Client: My target is OsmC, the bacterial osmotically inducible protein.

Target sequence: MNKILKAEAKWIQGTEVESETRGFKLTIDKPLEENGTNLGPKPAELSLQALGGCILFAYLYAAEKLRVEIEGLKVDVEGEIVPGGWIDEQNIERTGFKQVKFAVQVKTKHPEETIKKVHQLAKKVSPMFDNFSHAVKLEGTFSIH

Starting minibinder: NHLSEEDEEIYFEELDDLIDEFLDFIDENEDELYEYGYDGYEPYEEFQEEFDERLDELEEALN

Predicted starting complex, target first:
Amino acid sequence: MNKILKAEAKWIQGTEVESETRGFKLTIDKPLEENGTNLGPKPAELSLQALGGCILFAYLYAAEKLRVEIEGLKVDVEGEIVPGGWIDEQNIERTGFKQVKFAVQVKTKHPEETIKKVHQLAKKVSPMFDNFSHAVKLEGTFSIH
Amino acid sequence: NHLSEEDEEIYFEELDDLIDEFLDFIDENEDELYEYGYDGYEPYEEFQEEFDERLDELEEALN
């Protein structure tokens, strides 16, 4: 049976948004140069954080299953996004990331060839890697109260 | 870790071979793993147990 993950985001004021999942609250905002109040990361930045965290967890899972010892692990993520964000009428531009790259730094006594295999398995088991690699069905509704 | 440097190198080489078998299992069972999930597919759990047992035996033999 599939699990349902839930999140809520609500507008507080200006560019300040509060999000919540399972009682964990985060502030989402825009930087000052984009006329925000800089109280938290942008939504796009949070998606990169989620990808990096998920890849890190996938690495730990893969290493555990393959009995590979990791002494240190860091994941850096970057995404290329088009400024302005809107699709125009002559549109071949997308509003989301054009490309996302991640880099994993591993401290280990195991040979590099073994870590390449951990990397392979980690990519297969990472839900967020899958989400960035394939389209996900979206459905939306609205209501007025 | 309590292995000598020479025994550690042998362990890593044998582990790498076993990891190839693990990845082969994943590739050969990809459809079932997708349908049932890793934790929901009993042959995967059985393979993991066998994999761990083979490594425990290797470590003991080198120790």

What is the site like?

Consultant: It is rich in positive side chains, including Lys65, Arg67, Lys117 and Lys124, with hydrophobic footholds such as Leu66. The acidic binder meets it with two helices. Residues we discuss below 60 are the binder's; those above are the target's. All structures and binding changes are computed, with no measurement to confirm them.

Client: The first trial is F22Y+D56K. Phe22 rests on target Leu66, and Asp56 salt-bridges Arg67. Which way does predicted affinity move?

Consultant: It stays about level, so the start remains the template, our running best. Tyr22 keeps the Leu66 contact. The bridge at 56 disappears, as does Tyr44's hydrogen bond to target Tyr61, suggesting neither is essential.

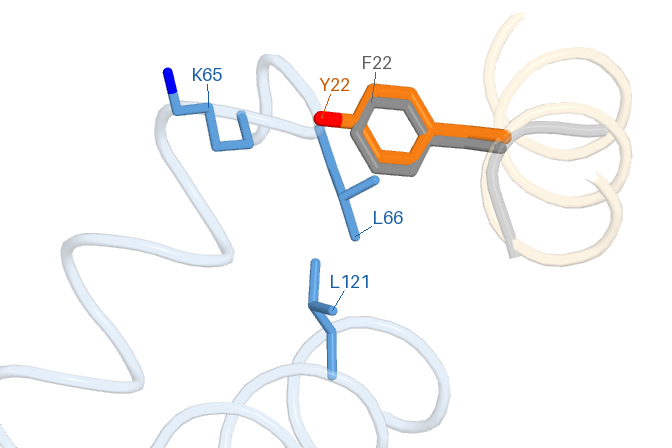
F22Y beside target Lys65, Leu66 and Leu121, with the old side chain gray, the new orange and the target blue. These views use one predicted model apiece and draw its polar contacts as dashes; a bond that most other predictions lack is treated as absent in the text.

Client: Evaluate I19M+D27Q: better, worse or equivalent? Ile19 lies against target Leu66 and Lys117; Asp27 pairs with Lys124.

Consultant: A far worse binder, as predicted. No reliable placement emerges, so contacts cannot explain it. Losing branched packing, a charge pair, or both could be responsible.

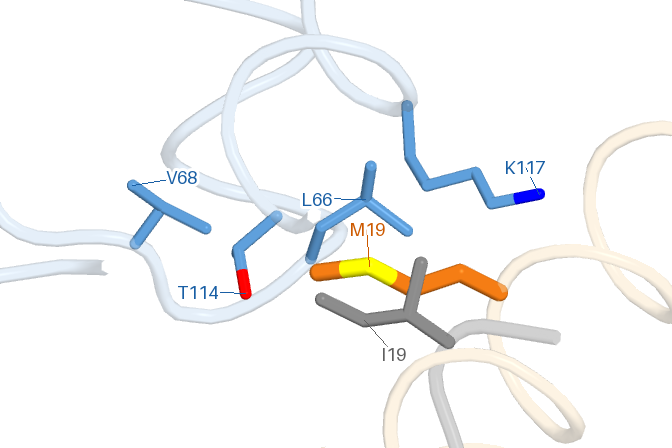
I19M amid target Leu66, Val68, Thr114 and Lys117.

Client: Does E8D+D52S raise binding? Glu8 grazes target Lys109; Asp52 holds Arg67 by a salt bridge and a backbone hydrogen bond.

Consultant: It doesn't; predicted binding falls. The binder's position becomes uncertain. Removing Asp52's charge seems the likelier cause, though neither edit is tested alone.

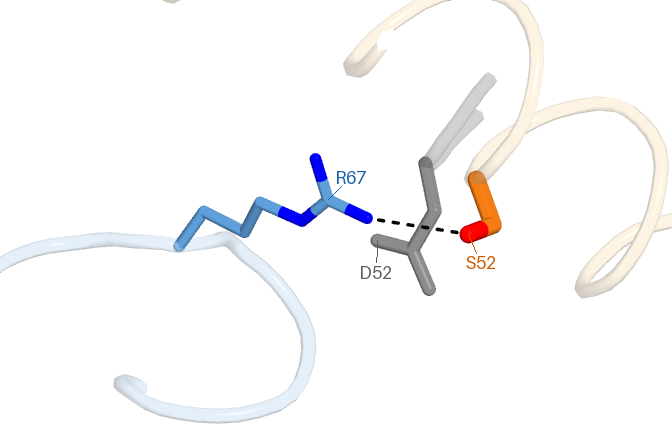
D52S beside target Arg67.

Client: Where does affinity go with E30Q+L55V? Glu30 bridges to target Lys124, and Leu55 leans on Arg67.

Consultant: Sharply upward in the prediction, and this becomes the template. Gln30 only brushes Lys124, while Val55 still meets Arg67. Binder Phe51 gains packing on Arg67, and Asp16 on Lys117. The smaller valine may let the helices settle closer.

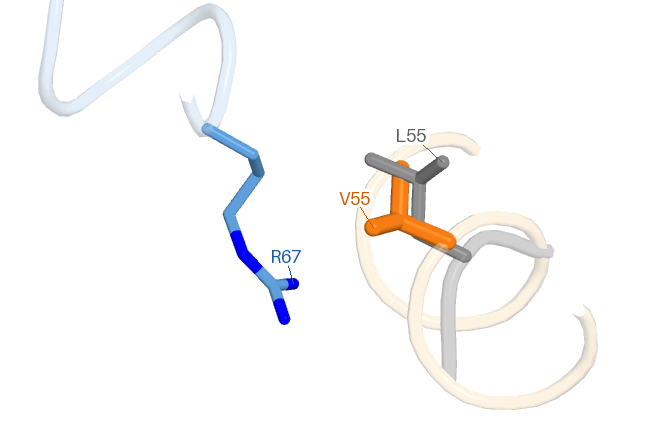
L55V beside target Arg67.

Client: Is F12Y+Q48E better, worse or equivalent? Phe12 covers target Lys109, His110 and Pro111; Gln48 touches Lys65 and hydrogen-bonds to its backbone.

Consultant: A worse binder, by prediction. Tyr12 keeps the same partners, Glu48 trades the backbone bond for a salt bridge, and Tyr44 loses its Tyr61 bond. An exposed charge pair may not repay those losses, or the added hydroxyl may fit poorly.

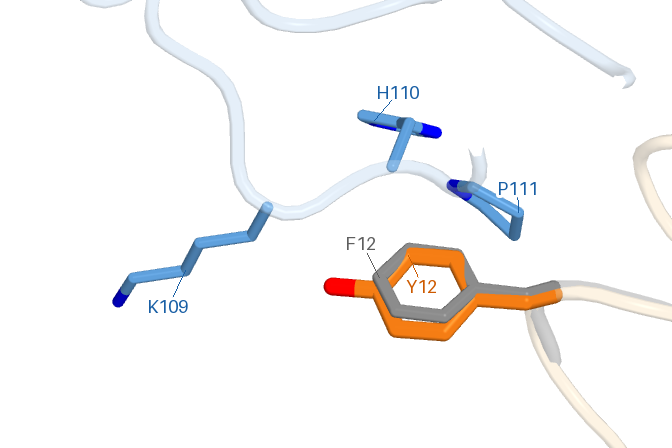
F12Y against target Lys109, His110 and Pro111.

Client: Say whether F51M+D52N raises binding. Phe51 sits against target Leu66 and Arg67, and Asp52 pairs with that arginine.

Consultant: It doesn't; computed binding drops steeply. Met51 keeps only Leu66, and Asn52 hydrogen-bonds to Arg67 without a salt bridge. The arginine probably prefers an aromatic face and a negative charge nearby.

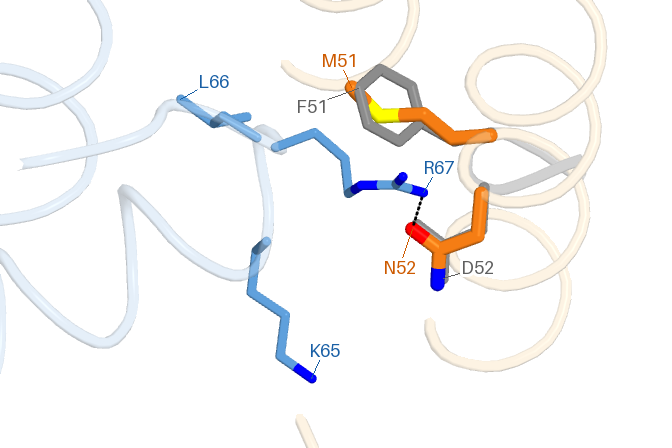
F51M+D52N near target Lys65, Leu66 and Arg67.

Client: Which direction with F12Y+V55L? Phe12 lies on the target's loop around His110, and Val55 on Arg67.

Consultant: Far downward for predicted affinity, with no dependable pose to inspect. The earlier pair containing Tyr12 costs less, which hints that restoring leucine hurts.

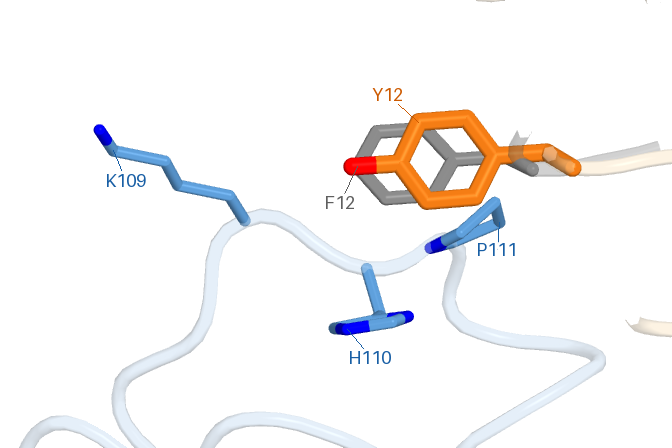
F12Y beside target Lys109, His110 and Pro111.

Client: How does F12E+I19L rate? Phe12 covers that same loop, while Ile19 contacts target Leu66 and Lys117.

Consultant: A worse binder, as modelled. Glu12 hydrogen-bonds to His110 and touches Pro111, and Leu19 additionally reaches Thr114. However, Asp16 loses its Thr114 bond and Phe51 leaves Arg67. The new contacts may come at the expense of better ones.

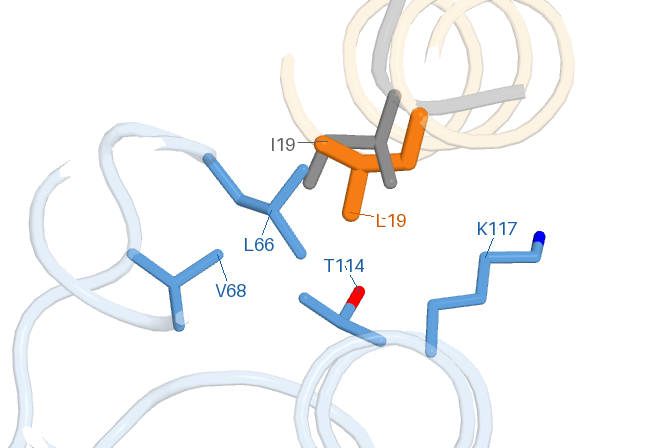
I19L amid target Leu66, Val68, Thr114 and Lys117.

Client: Does Y38I+Q48W raise binding? Tyr38 rests on target Val125, and Gln48 bonds to Lys65's backbone.

Consultant: No, it is predicted to lower it. Ile38 leaves Val125 and just skims Tyr61; Trp48 touches Lys65 without the hydrogen bond. Bulk apparently cannot replace the lost interactions.

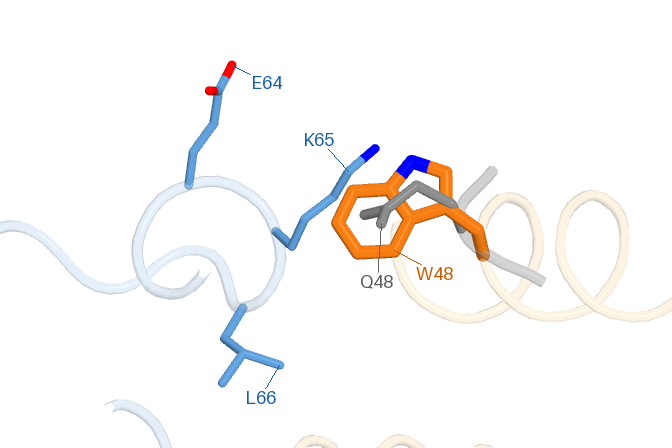
Q48W near target Glu64, Lys65 and Leu66.

Client: Where does E8K+F12M take affinity? Glu8 hardly reaches target Lys109, while Phe12 spans Lys109 to Pro111.

Consultant: Nowhere much in the prediction, so the template stays. Lys8 has no lasting partner, and Met12 retains His110 and Pro111. A flexible hydrophobic side chain seems adequate there.

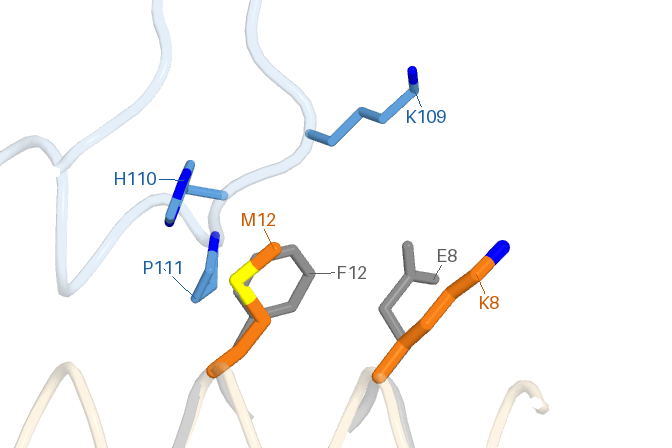
E8K+F12M near target Lys109, His110 and Pro111.

Client: Evaluate F12D+Y38F, where Phe12 covers that loop and Tyr38 meets target Val125.

Consultant: A worse predicted binder. Asp12 touches only Pro111, while Phe38 keeps Val125. Binder Tyr44 and Gln48 also each lose a contact. A short, charged side chain probably covers the loop poorly, though Tyr38's hydroxyl could matter too.

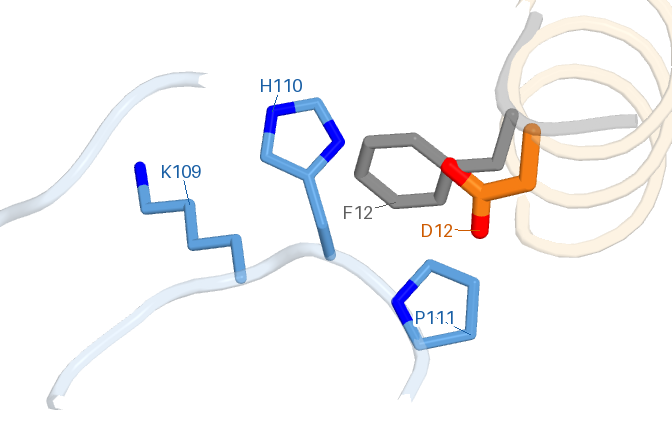
F12D beside target Lys109, His110 and Pro111.

Client: Say whether L3F+V55L raises binding. Leu3 has no stable target contact; Val55 touches Arg67.

Consultant: It doesn't; expected binding falls greatly. Phe3 remains unengaged. Leu55 still meets Arg67, but Phe51 loses that contact, and hydrogen bonds from Tyr44 and Gln48 vanish. Both returns to leucine fare badly with Gln30 present, suggesting valine's compactness matters.

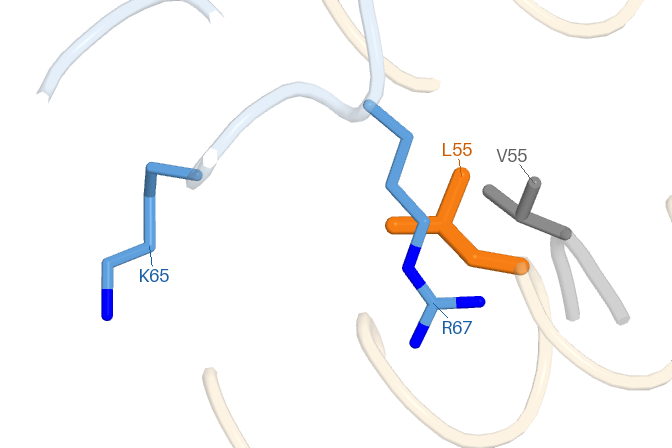
V55L near target Lys65 and Arg67.

Client: Which way does affinity move with Y34R+Y44F? Tyr34 has no steady partner, and Tyr44 hydrogen-bonds to target Tyr61.

Consultant: Upward, as computed, and both edits join the template. Arg34 makes no lasting contact. Phe44 and Phe22 now pack against Lys65, while binder Asp39 touches Tyr61 and hydrogen-bonds to it. Removing the hydroxyl may free Tyr61 for Asp39, although Arg34 could help indirectly.

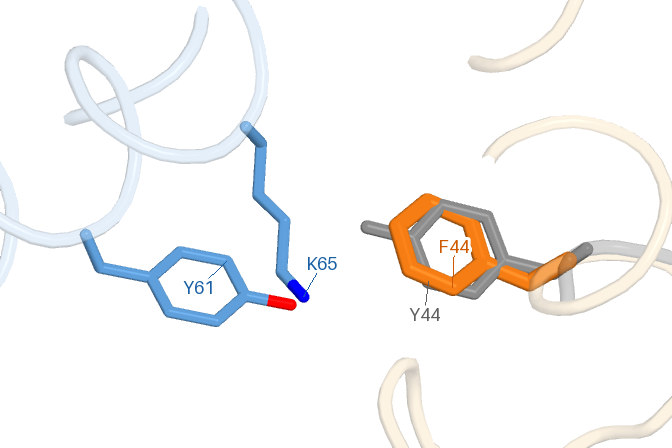
Y44F beside target Tyr61 and Lys65.

Client: Is L15H+D39E better, worse or equivalent? Leu15 skims target Leu66, Arg67 and His110; Asp39 engages Tyr61 and bridges to Lys65.

Consultant: Worse, for predicted binding. His15 bonds to Leu66's backbone and leans on Arg67. Glu39 keeps both polar links but loses packing on Tyr61. Its extra length, or partly burying a polar histidine, may be the cost.

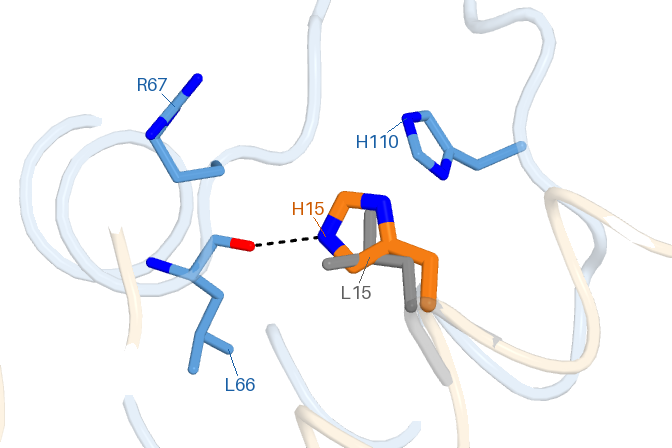
L15H near target Leu66, Arg67 and His110.

Client: Does D16L+F51Y raise binding? Asp16 bonds to target Thr114 and pairs with Lys117; Phe51 rests on Leu66 and Arg67.

Consultant: No, modelled binding declines. Leu16 touches Glu113 and Lys117 but cannot make polar links. Tyr51 adds a bond to Leu66's backbone, while binder Ile26, Asp39 and Phe44 lose packing. That bond plausibly fails to offset the losses.

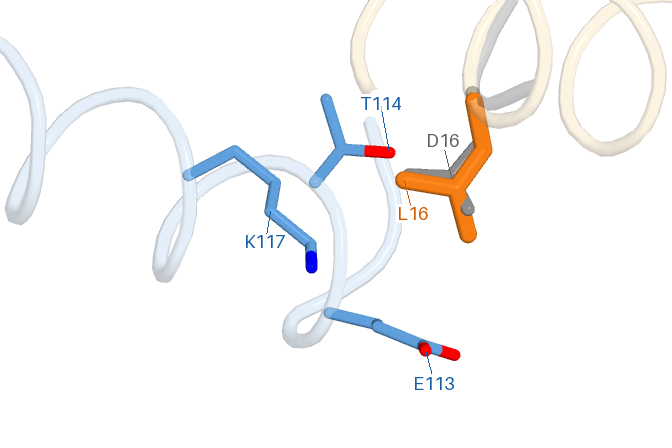
D16L beside target Glu113, Thr114 and Lys117.

Client: Which direction with F22M+F51Y? Phe22 contacts target Lys65 and Leu66; Phe51 contacts Leu66 and Arg67.

Consultant: Downward, in predicted affinity. Both new side chains keep only Leu66, with Tyr51 again bonding to its backbone. Ile26 and Asp39 lose packing in both Tyr51 variants, so the hydroxyl may shift the binder unfavorably.

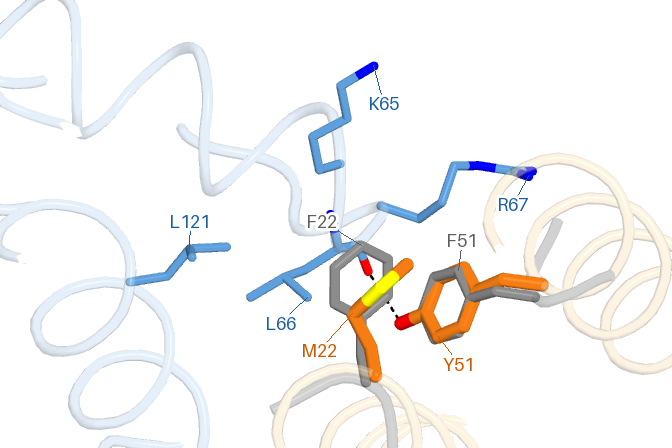
F22M+F51Y near target Lys65, Leu66, Arg67 and Leu121.

Client: Evaluate E9A+L15H. Glu9 has no regular target partner, and Leu15 lightly touches Leu66, Arg67 and His110.

Consultant: A worse binder is predicted. Ala9 stays unengaged; His15 bonds to Leu66's backbone and packs against Arg67 and His110. Both His15 pairs lose ground, suggesting these contacts don't repay stripping water from histidine.

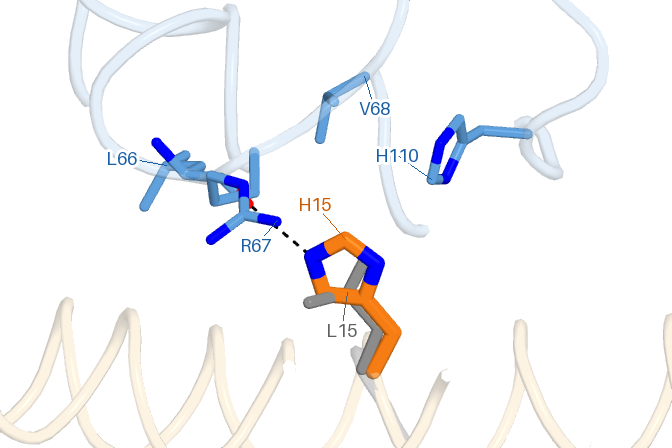
L15H amid target Leu66, Arg67, Val68 and His110.

Client: Which design is best overall?

Consultant: The one carrying E30Q+Y34R+Y44F+L55V. It is predicted to bind far better than the start, with a confidently modelled interface.

Final sequence: NHLSEEDEEIYFEELDDLIDEFLDFIDENQDELREYGYDGYEPFEEFQEEFDERVDELEEALN

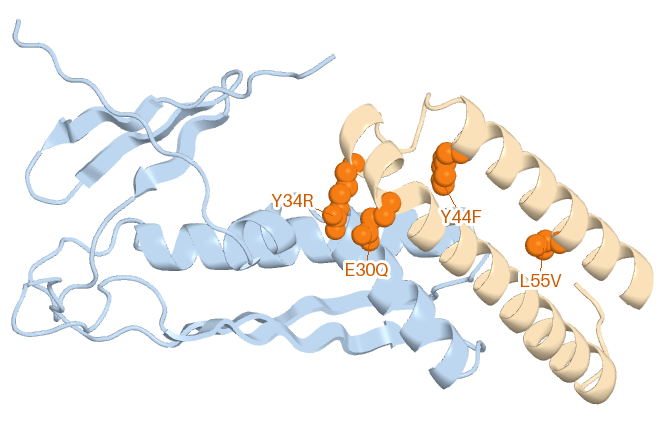
The final complex, with the target pale blue, the binder pale orange and side chains changed from the start as orange spheres.

Client: What does this target want from a binder?

Consultant: The predictions favor hydrophobic packing bordered by acids. On the binder, Ile19, Phe22 and Phe51 gather around target Leu66, while Leu23, Ile26 and Phe44 lie along lysine side chains. Tyr38 covers Val125, and phenylalanine or methionine at 12 suits the His110 loop.

Aspartates at 16 and 20 pair with target Lys117, at 27 with Lys124, and at 39 with Lys65, whose backbone bonds to Gln48. Target Arg67 appears best served by aromatic Phe51, acidic Asp52 and compact Val55, whereas Asp56 looks dispensable.

Because the edits come in pairs, individual blame is inferred. Still, the predictions argue against leucine at 55, histidine at 15, tyrosine at 51, acids at 12, and removing the charge at 16, 27 or 52. An extra hydrogen bond seems a poor bargain here when it disturbs the surrounding packing.